Methyl-accepting transducer domain-containing protein, from Bacillus sp. V5-8f (the sequence may be one domain of it)

Target: MDTMKKIEIRMNEVNEQIETLKGTSAKILDVTVIVSSIADQTNLLALNAIIEAARAGEQGKGFAVVADEVSKLQNKRKNNLDNISTLIS

Starting minibinder, the first template: MSLTKEDREKIYDLLMEILDGYLKVIRLMMEGYKEGKGSNPDYERASEVKDDSIDRRREEVREVLLS

This is the structural model for those sequences.
């Protein structure tokens, strides 16, 4: 095998590796969008539960704990998604 | 855009922290509904999000990042 052919083969291998890495990053971003959609659905359900408890005069520890946990999660979600974006970029 | 195995494991952990946290919120809501503090439709919707969106999606995240 001559040198020019060997270089051609190596260039094709590098291009395939680059395309594989791009595909992996795209899949990770898709998964991140799915996780964010689940978080949004859960946030809406938690907000409804908190509002219903307030309307019923319910100041119970169960739904107060839900509000506290949601607040902590919004910060954690933001921080974790920012870290993921940095790792992918 | 180069991701090492270590980077993929870090991303998996970060995503699992988010999912685990929202699963905890759902469980807290379902406990409150069982105590009669909410409506049955809200309980059924929370259970659906847990079963169809969180539990099923955990396995998808694992497969994308760790398999």
């Amino acid at each position: 095998m001559d040198t020019m052919k060997k270089i051609e083969i190596r260039m094709n291998e590098v291009n395939e590796q680059i395309e594989t890495l791009k595909g992996t990053s795209a899949k990770i971003l898709d998964v991140t969008v799915i996780v964010s959609s689940i978080a949004d659905q859960t946030n809406l359900l938690a907000l409804n539960a908190i509002i219903e408890a307030a309307r019923a005069g319910e100041q119970g520890k169960g739904f107060a704990v839900v509000a506290d946990e949601v607040s902590k999660l919004q910060n954690k979600r933001k921080n974790n998604l920012d870290n993921i974006s940095t790792l992918i970029s | 855009m180069s991701l090492t195995k270590e980077d993929r494991e870090k991303i998996y952990d970060l995503l699992m922290e988010i999912l685990d946290g929202y699963l905890k919120v759902i469980r807290l809501m379902m406990e409150g509904y069982k105590e009669g503090k909410g409506s049955n439709p809200d309980y059924e919707r929370a259970s659906e999000v847990k079963d169809d969106s969180i539990d099923r999606r955990r396995e998808e995240v694992r497969e994308v990042l760790l398999s």

No laboratory binding data support what follows: the structures and the outcomes alike are computed predictions.

## Mutant 1: p.Asp7Ile, p.Gly32Ile, p.Arg45Val

These three changes were made together, and predicted binding was reduced. The template stayed as it was. In the template, binder Asp7 and Gly32, both in helix 1, only grazed target Leu87 and Phe63, while Arg45 in helix 2 lay against target Leu45. The mutant could not be placed reliably on the target, so its new contacts are unknown. The old ones do not explain the drop.

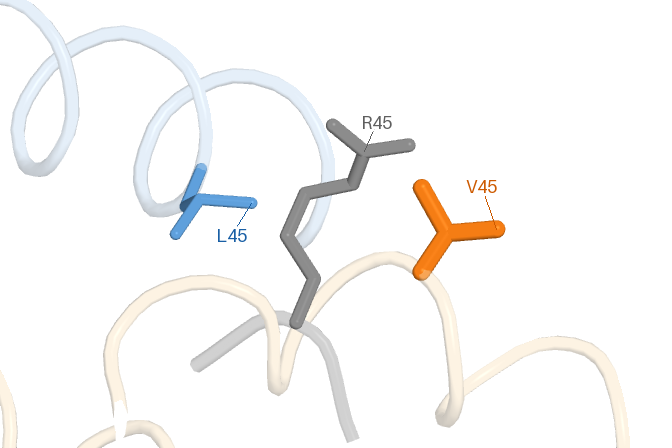
Close-up of p.Arg45Val laid onto the template's pose, with the old side chain in gray, the new one in orange and target Leu45 in blue. Dashes in these pictures mark polar contacts in a single prediction; the discussion ignores those that don't recur across predictions.

## Mutant 2: p.Tyr33Gly, p.Lys37Glu

With both changes in place, the mutant scored below the template, which was kept. Binder Tyr33, near the end of helix 1, had packed against target Phe63, and glycine has no side chain to replace that contact. Lys37, in the loop between the helices, sat at the edge of target Glu58. Glutamate there would bring like charges together, which may have contributed. No trustworthy pose was obtained.

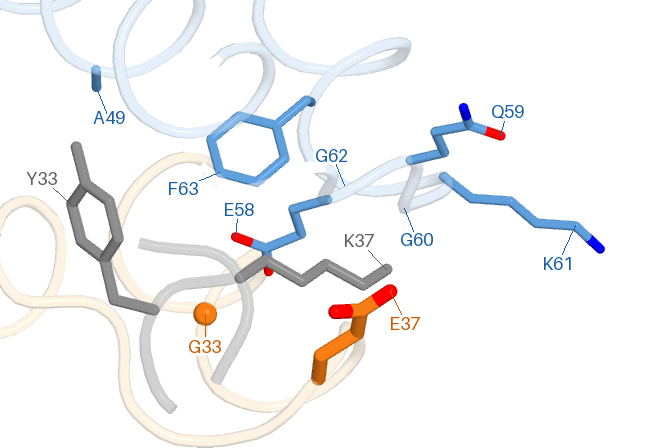
Close-up of p.Tyr33Gly and p.Lys37Glu near target Glu58, Gln59, Gly60 and Phe63.

## Mutant 3: p.Leu19Tyr, p.Val64Gln

This pair was disfavored by the calculation, and the template was retained. Binder Leu19, in helix 1, had packed on target Val35; Val64, in helix 2, had made only light contact with target Lys27 and Ile28. Tyrosine is larger and more polar than leucine, and glutamine is more polar than valine, so both may suit apolar neighbors less well. The mutant's position was too uncertain to check this.

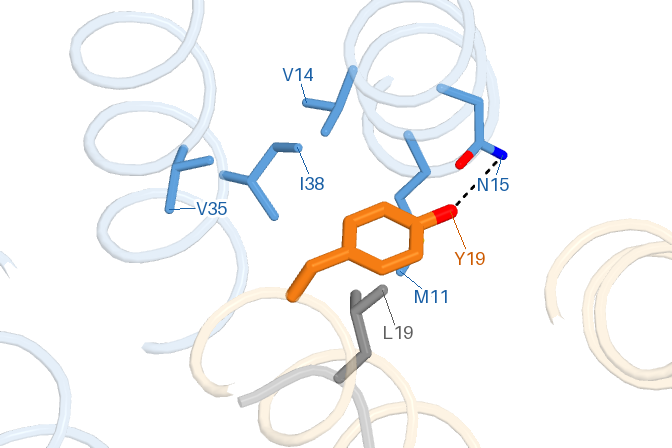
Close-up of p.Leu19Tyr, with target Met11, Val14, Val35 and Ile38 among the residues drawn.

## Mutant 4: p.Leu15Ile, p.Ile54Met

Predicted binding was reduced by this combination, so the template did not change. Binder Leu15, in helix 1, had packed on target Val31 and Ile84, and Ile54, in helix 2, on target Ile38. Both replacements kept an apolar side chain and altered mainly its shape. Without a dependable pose, the contacts give no clear reason for the result.

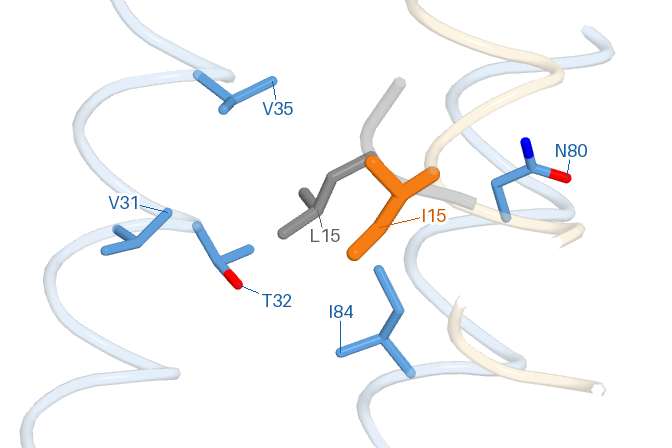
Close-up of p.Leu15Ile laid onto the template's pose, near target Val31, Thr32, Val35 and Ile84.

## Mutant 5: p.Leu14Gln, p.Val64Tyr

The two changes together were predicted to be harmful, and the template was carried on. Binder Leu14, in helix 1, had packed on target Asn80, Asn83 and Ile84, while its backbone hydrogen-bonded to Asn80. Glutamine is polar and probably a poorer partner for Ile84. Val64 had only brushed target Lys27 and Ile28. How tyrosine sat there could not be determined.

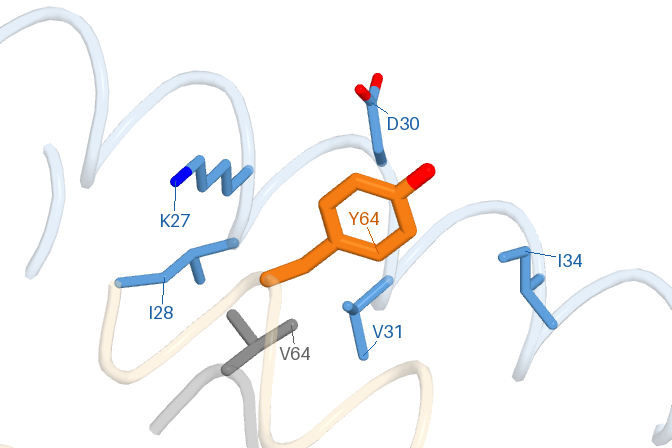
Close-up of p.Val64Tyr laid onto the template's pose, near target Lys27, Ile28, Val31 and Ile34.

## Mutant 6: p.Lys24Ile, p.Val64Trp

This mutant scored below the template, which remained in use. Binder Lys24, in helix 1, had formed a salt bridge with target Glu69. Isoleucine carries no charge and cannot keep it, a likely part of the loss. Tryptophan at position 64 was also much larger than the valine that had lightly touched target Lys27 and Ile28. The result does not separate the two effects, and no clear pose emerged.

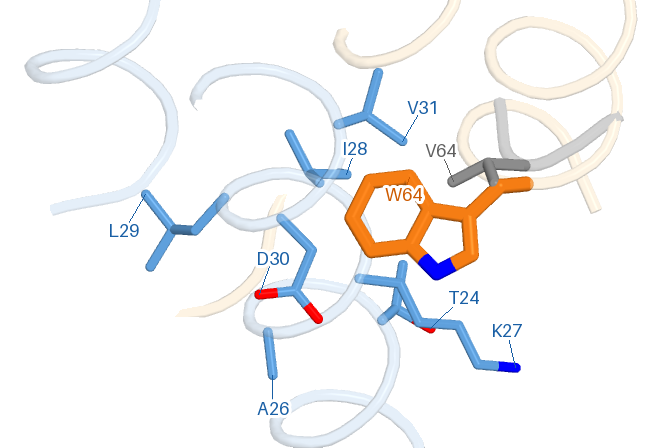
Close-up of p.Val64Trp laid onto the template's pose, near target Lys27, Ile28 and Val31.

## Mutant 7: p.Ser2Arg, p.Gly21Pro

Made together, these changes were disfavored by the calculation, and the template was not replaced. Binder Ser2, in the leading loop, had no lasting contact with the target. Gly21, within helix 1, had only slight contact with target Leu73. Proline tends to disrupt a helix, so damage to the binder's own fold is a plausible cause. The complex could not be modelled with confidence.

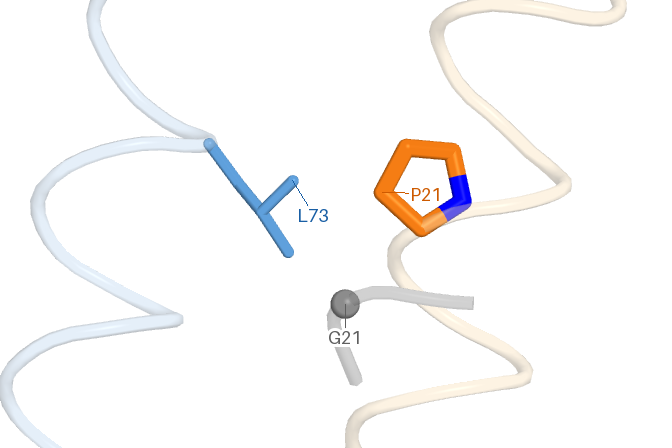
Close-up of p.Gly21Pro near target Leu73.

## Mutant 8: p.Met29Lys, p.Tyr33Phe

Predicted binding was reduced, leaving the template in place. Binder Met29, in helix 1, had been surrounded by target Leu45, Ala46, Ala49 and Val66. Lysine would put a positive charge among these apolar side chains, probably at a cost. Tyr33Phe was gentler, removing only a hydroxyl from a ring that had packed on target Phe63. Its own effect cannot be isolated, and the new pose was unclear.

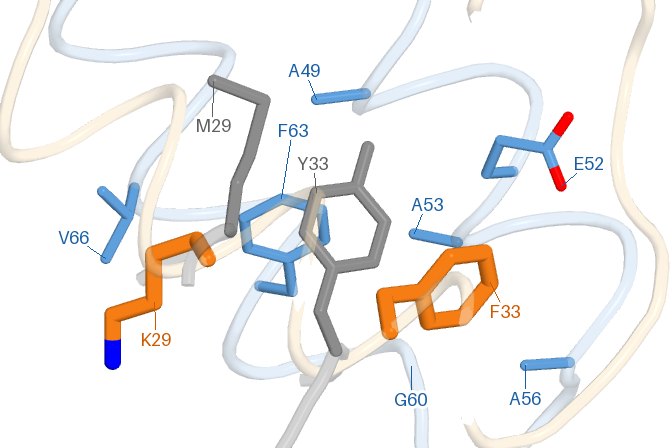
Close-up of p.Met29Lys and p.Tyr33Phe, with target Ala49, Ala53, Phe63 and Val66 among the residues drawn.

## Mutant 9: p.Ile26Gln, p.Asp42Glu

The calculation placed this pair below the template, which was kept. Binder Ile26, in helix 1, had slight contact with target Thr42, and Asp42, at the start of helix 2, with target Glu52. Glutamate is longer than aspartate but still negative, so it would not relieve any repulsion from Glu52. Such light contacts do not account for the result, and the mutant's own contacts could not be resolved.

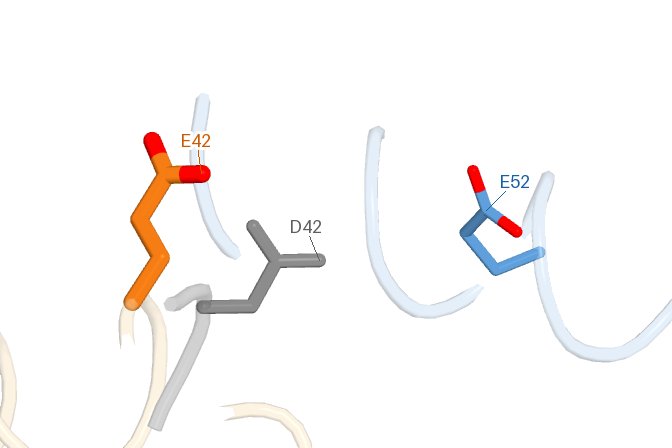
Close-up of p.Asp42Glu laid onto the template's pose, near target Glu52.

## Mutant 10: p.Tyr22Ile, p.Arg45Met

Predicted binding was essentially unchanged, and the template was kept. Binder Tyr22, in helix 1, had packed on target Ala39, Thr42 and Leu73; isoleucine kept those contacts and added Met11 and Ile38. Met45, however, lost the steady contact that Arg45 had made with target Leu45. The whole pose also shifted, bringing binder Leu3 against target Ser25, Leu15 against Thr32 and Met16 against Ile18. Gains and losses may have offset each other.

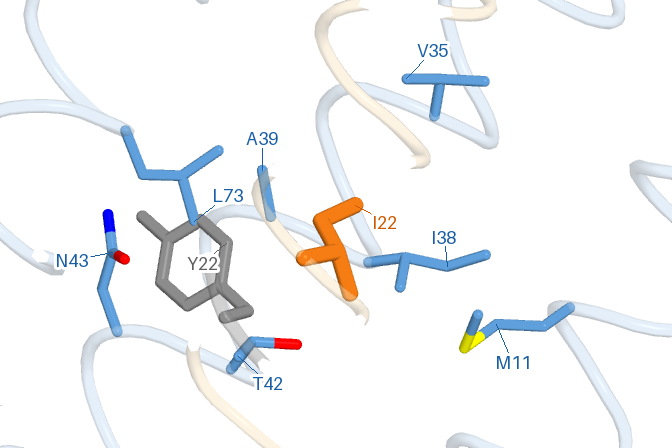
Close-up of p.Tyr22Ile near target Met11, Ile38, Ala39, Thr42 and Leu73.

## Mutant 11: p.Glu17Val, p.Leu19Asp, p.Arg45Leu

Together these three changes were predicted to be harmful, and the template stood. All replaced residues had touched the target: Glu17 through a hydrogen bond to Asn80, Leu19 by packing on Val35, and Arg45 by packing on Leu45. Valine cannot replace the hydrogen bond, and aspartate puts a charge beside an apolar valine. Either could have hurt, but the changes were not tested apart and the pose was not reliable.

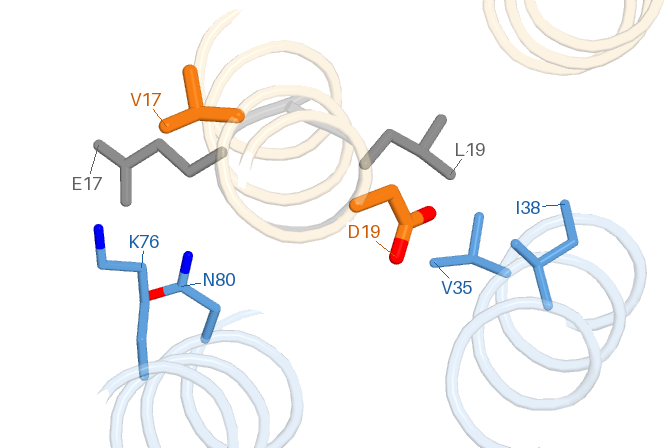
Close-up of p.Glu17Val and p.Leu19Asp laid onto the template's pose, near target Val35, Ile38, Lys76 and Asn80.

## Mutant 12: p.Ile18Val, p.Tyr22Trp

This double change scored below the template, which was retained. Binder Ile18, in helix 1, had packed on target Val35, Arg77, Asn80 and Leu81, and Tyr22 on Ala39, Thr42 and Leu73. Valine is smaller than isoleucine and tryptophan larger than tyrosine, so one site may have been underfilled and the other crowded. With no settled pose, that remains a guess.

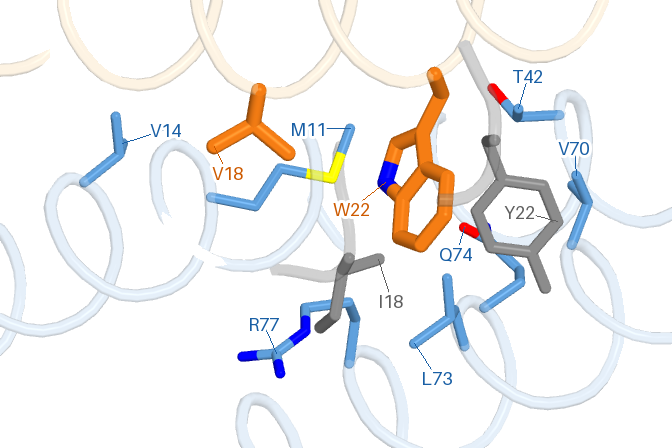
Close-up of p.Ile18Val and p.Tyr22Trp, with target Thr42, Val70, Leu73 and Arg77 among the residues drawn.

## Mutant 13: p.Glu17Arg, p.Val25Phe

Predicted binding was reduced again, and the template did not change. Glu17Arg reversed the charge of a side chain that had hydrogen-bonded to target Asn80. Binder Val25, also in helix 1, had packed on target Thr42, Glu69 and Val70, where the much bulkier phenylalanine may not fit. The share of each change is unknown, as the mutant had no well-defined placement.

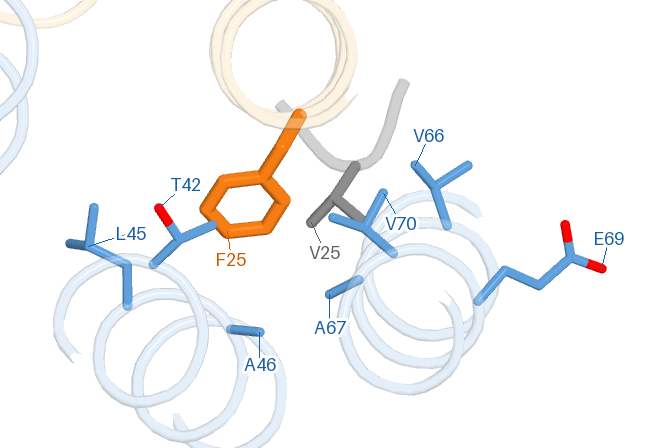
Close-up of p.Val25Phe, with target Thr42, Ala46, Val66 and Val70 among the residues drawn.

## Mutant 14: p.Tyr22Ser, p.Gly38Val

Predicted binding was greatly improved, and this mutant became the new template. Binder Ser22 stayed packed on target Thr42 and hydrogen-bonded to Thr42 and Gln74, giving up Tyr22's contacts with Ala39 and Leu73. Val38, in the loop, packed on target Phe63, which Gly38 had not steadily touched. A small polar side chain beside polar partners and an apolar one beside Phe63 are both sensible matches.

The pose shifted as well. Binder Met1 reached target Leu87, Arg8 reached Ile28 and Leu14 reached Arg77, while Ile11 left Leu87 and Leu14 lost Ile84 and its backbone hydrogen bond to Asn80. The gain therefore cannot be assigned to one change.

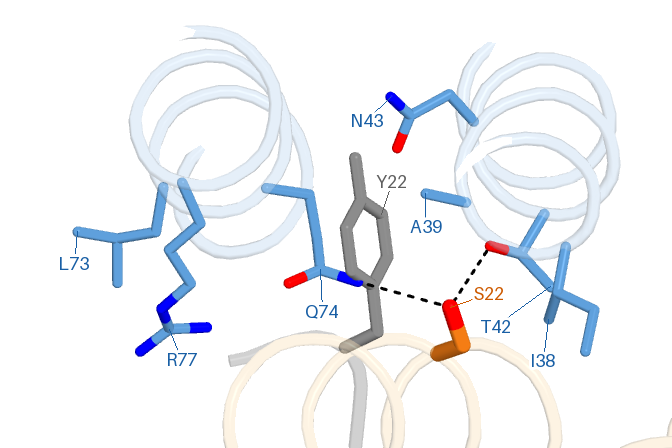
Close-up of p.Tyr22Ser near target Ala39, Thr42, Leu73 and Gln74.

## Mutant 15: p.Lys37Ile, p.Asp42Leu

This pair was favored by the calculation and became the template. In the shifted pose, binder Lys37 had hydrogen-bonded to the backbone of target Gln59 and packed on Gly60 and Phe63. Ile37 gave up that hydrogen bond but packed on Ala53, Gln59, Gly60 and Phe63. Asp42 had hydrogen-bonded to target Asn48 while lying near the like-charged Glu52; Leu42 packed on Asn48, Ala49 and Glu52. More apolar contact and less charge repulsion probably helped.

Elsewhere, binder Leu19 gained contact with target Ile38, and the backbone of Glu35 gained a hydrogen bond to Gln59.

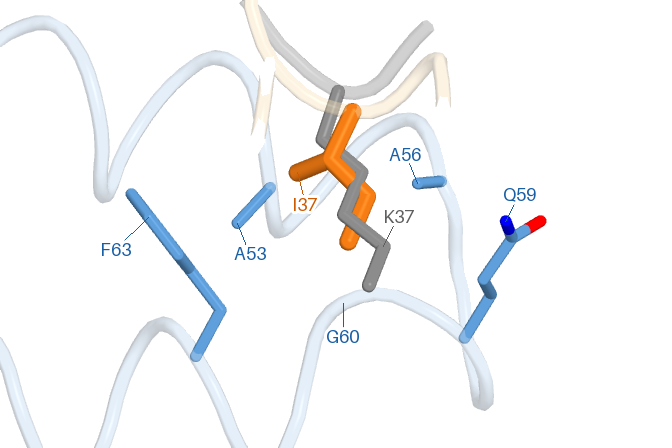
Close-up of p.Lys37Ile near target Ala53, Gln59, Gly60 and Phe63.

## Mutant 16: p.Met1Ser, p.Val25Ile, p.Val64Ile

The three changes together improved predicted binding, and the mutant was adopted as the template. Binder Ser1 exchanged Met1's packing on target Leu87 for a side-chain hydrogen bond to the backbone of Ser89. Ile25 kept Val25's neighbors, target Thr42, Ala46 and Val70. Ile64 likewise kept Lys27, Ile28 and Val31. The slightly larger side chains may have filled these places better.

Binder Ile11 also returned to target Leu87, and Leu14 and Leu15 gained contact with Ile84, though Leu15 left Leu81. No single change can claim the gain.

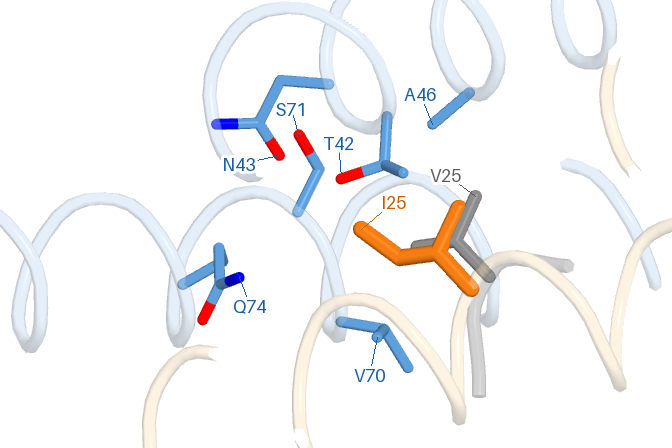
Close-up of p.Val25Ile near target Thr42, Ala46, Val70 and Gln74.

## Mutant 17: p.Ser22Gly, p.Ile54Tyr

Here predicted binding was greatly reduced, and the template was kept. Binder Gly22 barely reached target Thr42 and Gln74, and without a side chain it could not keep the hydrogen bonds of Ser22. That is the likeliest reason, since Tyr54 still packed on target Ile38, as Ile54 had. Binder Ile11 also lost Leu87, Leu14 lost Ile84 and Leu15 exchanged Thr32 for Leu81, so a contribution from Tyr54 cannot be excluded.

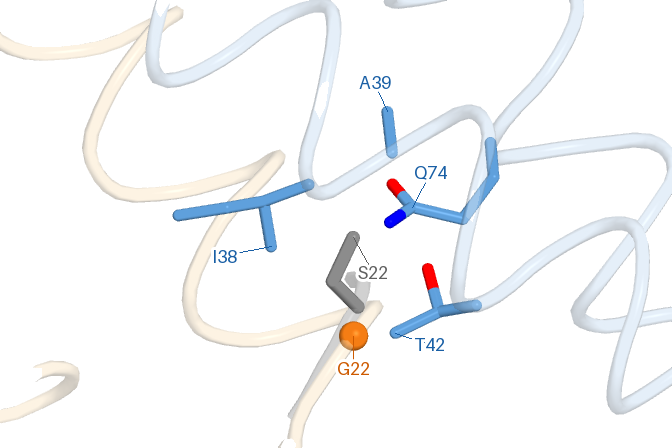
Close-up of p.Ser22Gly near target Ile38, Ala39, Thr42 and Gln74.

## Mutant 18: p.Ser47Lys, p.Arg57Gly

The combination was predicted to be harmless, with binding about level, and the template was not replaced. Binder residue 47, in helix 2, had no steady contact with the target either before or after the change. Arg57, farther along the same helix, had packed on target Ile34 and Ile38, and Gly57 kept only a trace of contact with Ile38. The packing of Arg57 therefore seems to add little to the prediction.

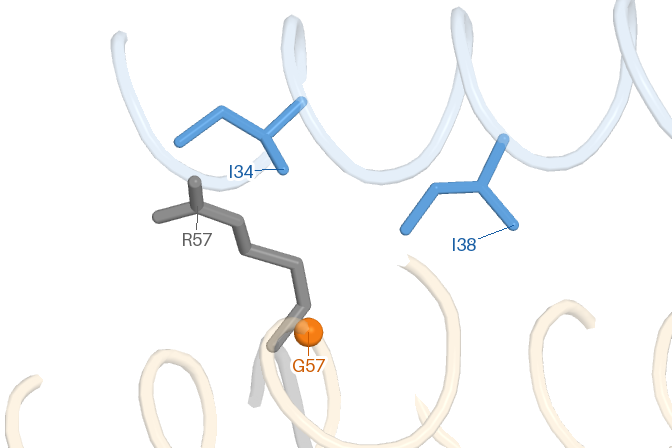
Close-up of p.Arg57Gly near target Ile34 and Ile38.

## Mutant 19: p.Ile18Phe, p.Arg57Ala, p.Ile64Phe

This mutant scored far below the template, which was left unchanged. Binder Phe18 kept its backbone hydrogen bond to target Gln74 and touched more residues than Ile18, adding Ala39 and Lys78. Phe64, however, lost Lys27, Ile28 and Val31 and merely grazed Thr24. Ala57 kept only faint contact with Ile34 and Ile38. Binder Leu14 also left Leu81, and Glu60 left Val31. The lost packing at position 64 is a plausible cause, but the changes were not separated.

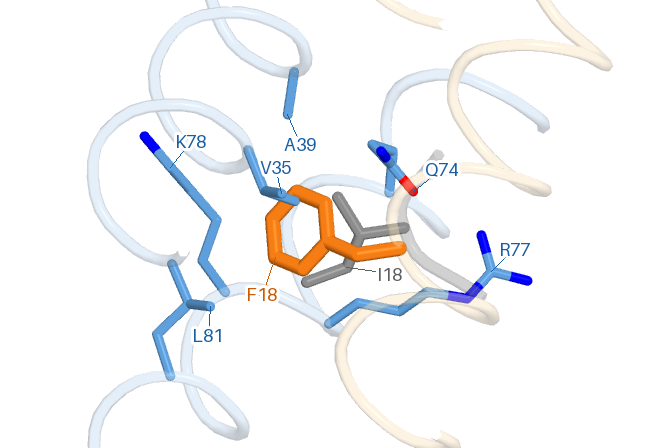
Close-up of p.Ile18Phe near target Val35, Ala39, Gln74, Arg77 and Leu81.

## The best design

Mutant 16 was the best overall, with predicted binding far above that of the starting design. It carries p.Met1Ser, p.Tyr22Ser, p.Val25Ile, p.Lys37Ile, p.Gly38Val, p.Asp42Leu and p.Val64Ile.

Final sequence: SSLTKEDREKIYDLLMEILDGSLKIIRLMMEGYKEGIVSNPLYERASEVKDDSIDRRREEVREILLS

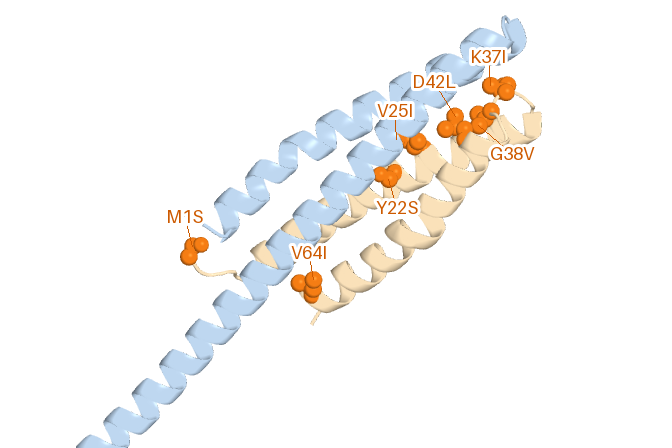
The whole final complex, with the target in pale blue, the binder in pale orange and the side chains that differ from the start as orange spheres.

## What this target wants from a binder

The predictions favor an apolar stripe along helix 1. Binder Ile11, Leu14, Leu15, Ile18, Leu19, Ile25 and Met29 lie against target residues such as Ile28, Val35, Ala46, Ala49, Val70, Ile84 and Leu87. Polar or charged replacements at 14, 19 and 29 all came in mutants that scored lower, as did phenylalanine at 18 and 25, though always alongside other changes.

Position 22 is the polar exception. Serine, hydrogen-bonded to target Thr42 and Gln74, was part of the largest gain, and glycine of a large loss. Isoleucine brought no gain, and the mutant with tryptophan scored lower.

Around the loop, apolar side chains are favored at 37, 38 and 42, near target Phe63, Ala53 and Ala49. Glutamate at 37 or 42, close to target Glu58 or Glu52, is best avoided. In helix 2, position 64 seems to want a medium-sized aliphatic side chain: isoleucine was in an improved mutant, while glutamine, tyrosine, tryptophan and phenylalanine were all in reduced ones. Ile54 is best left alone, while Arg57 may be more open to change, since glycine there was tolerated.

Glu17 is worth keeping, as it forms a salt bridge with target Arg77 in the final design and neither valine nor arginine accompanied a gain. Proline inside helix 1 is a poor bet. Because every mutant combined changes, these are leanings to test one at a time, not settled rules.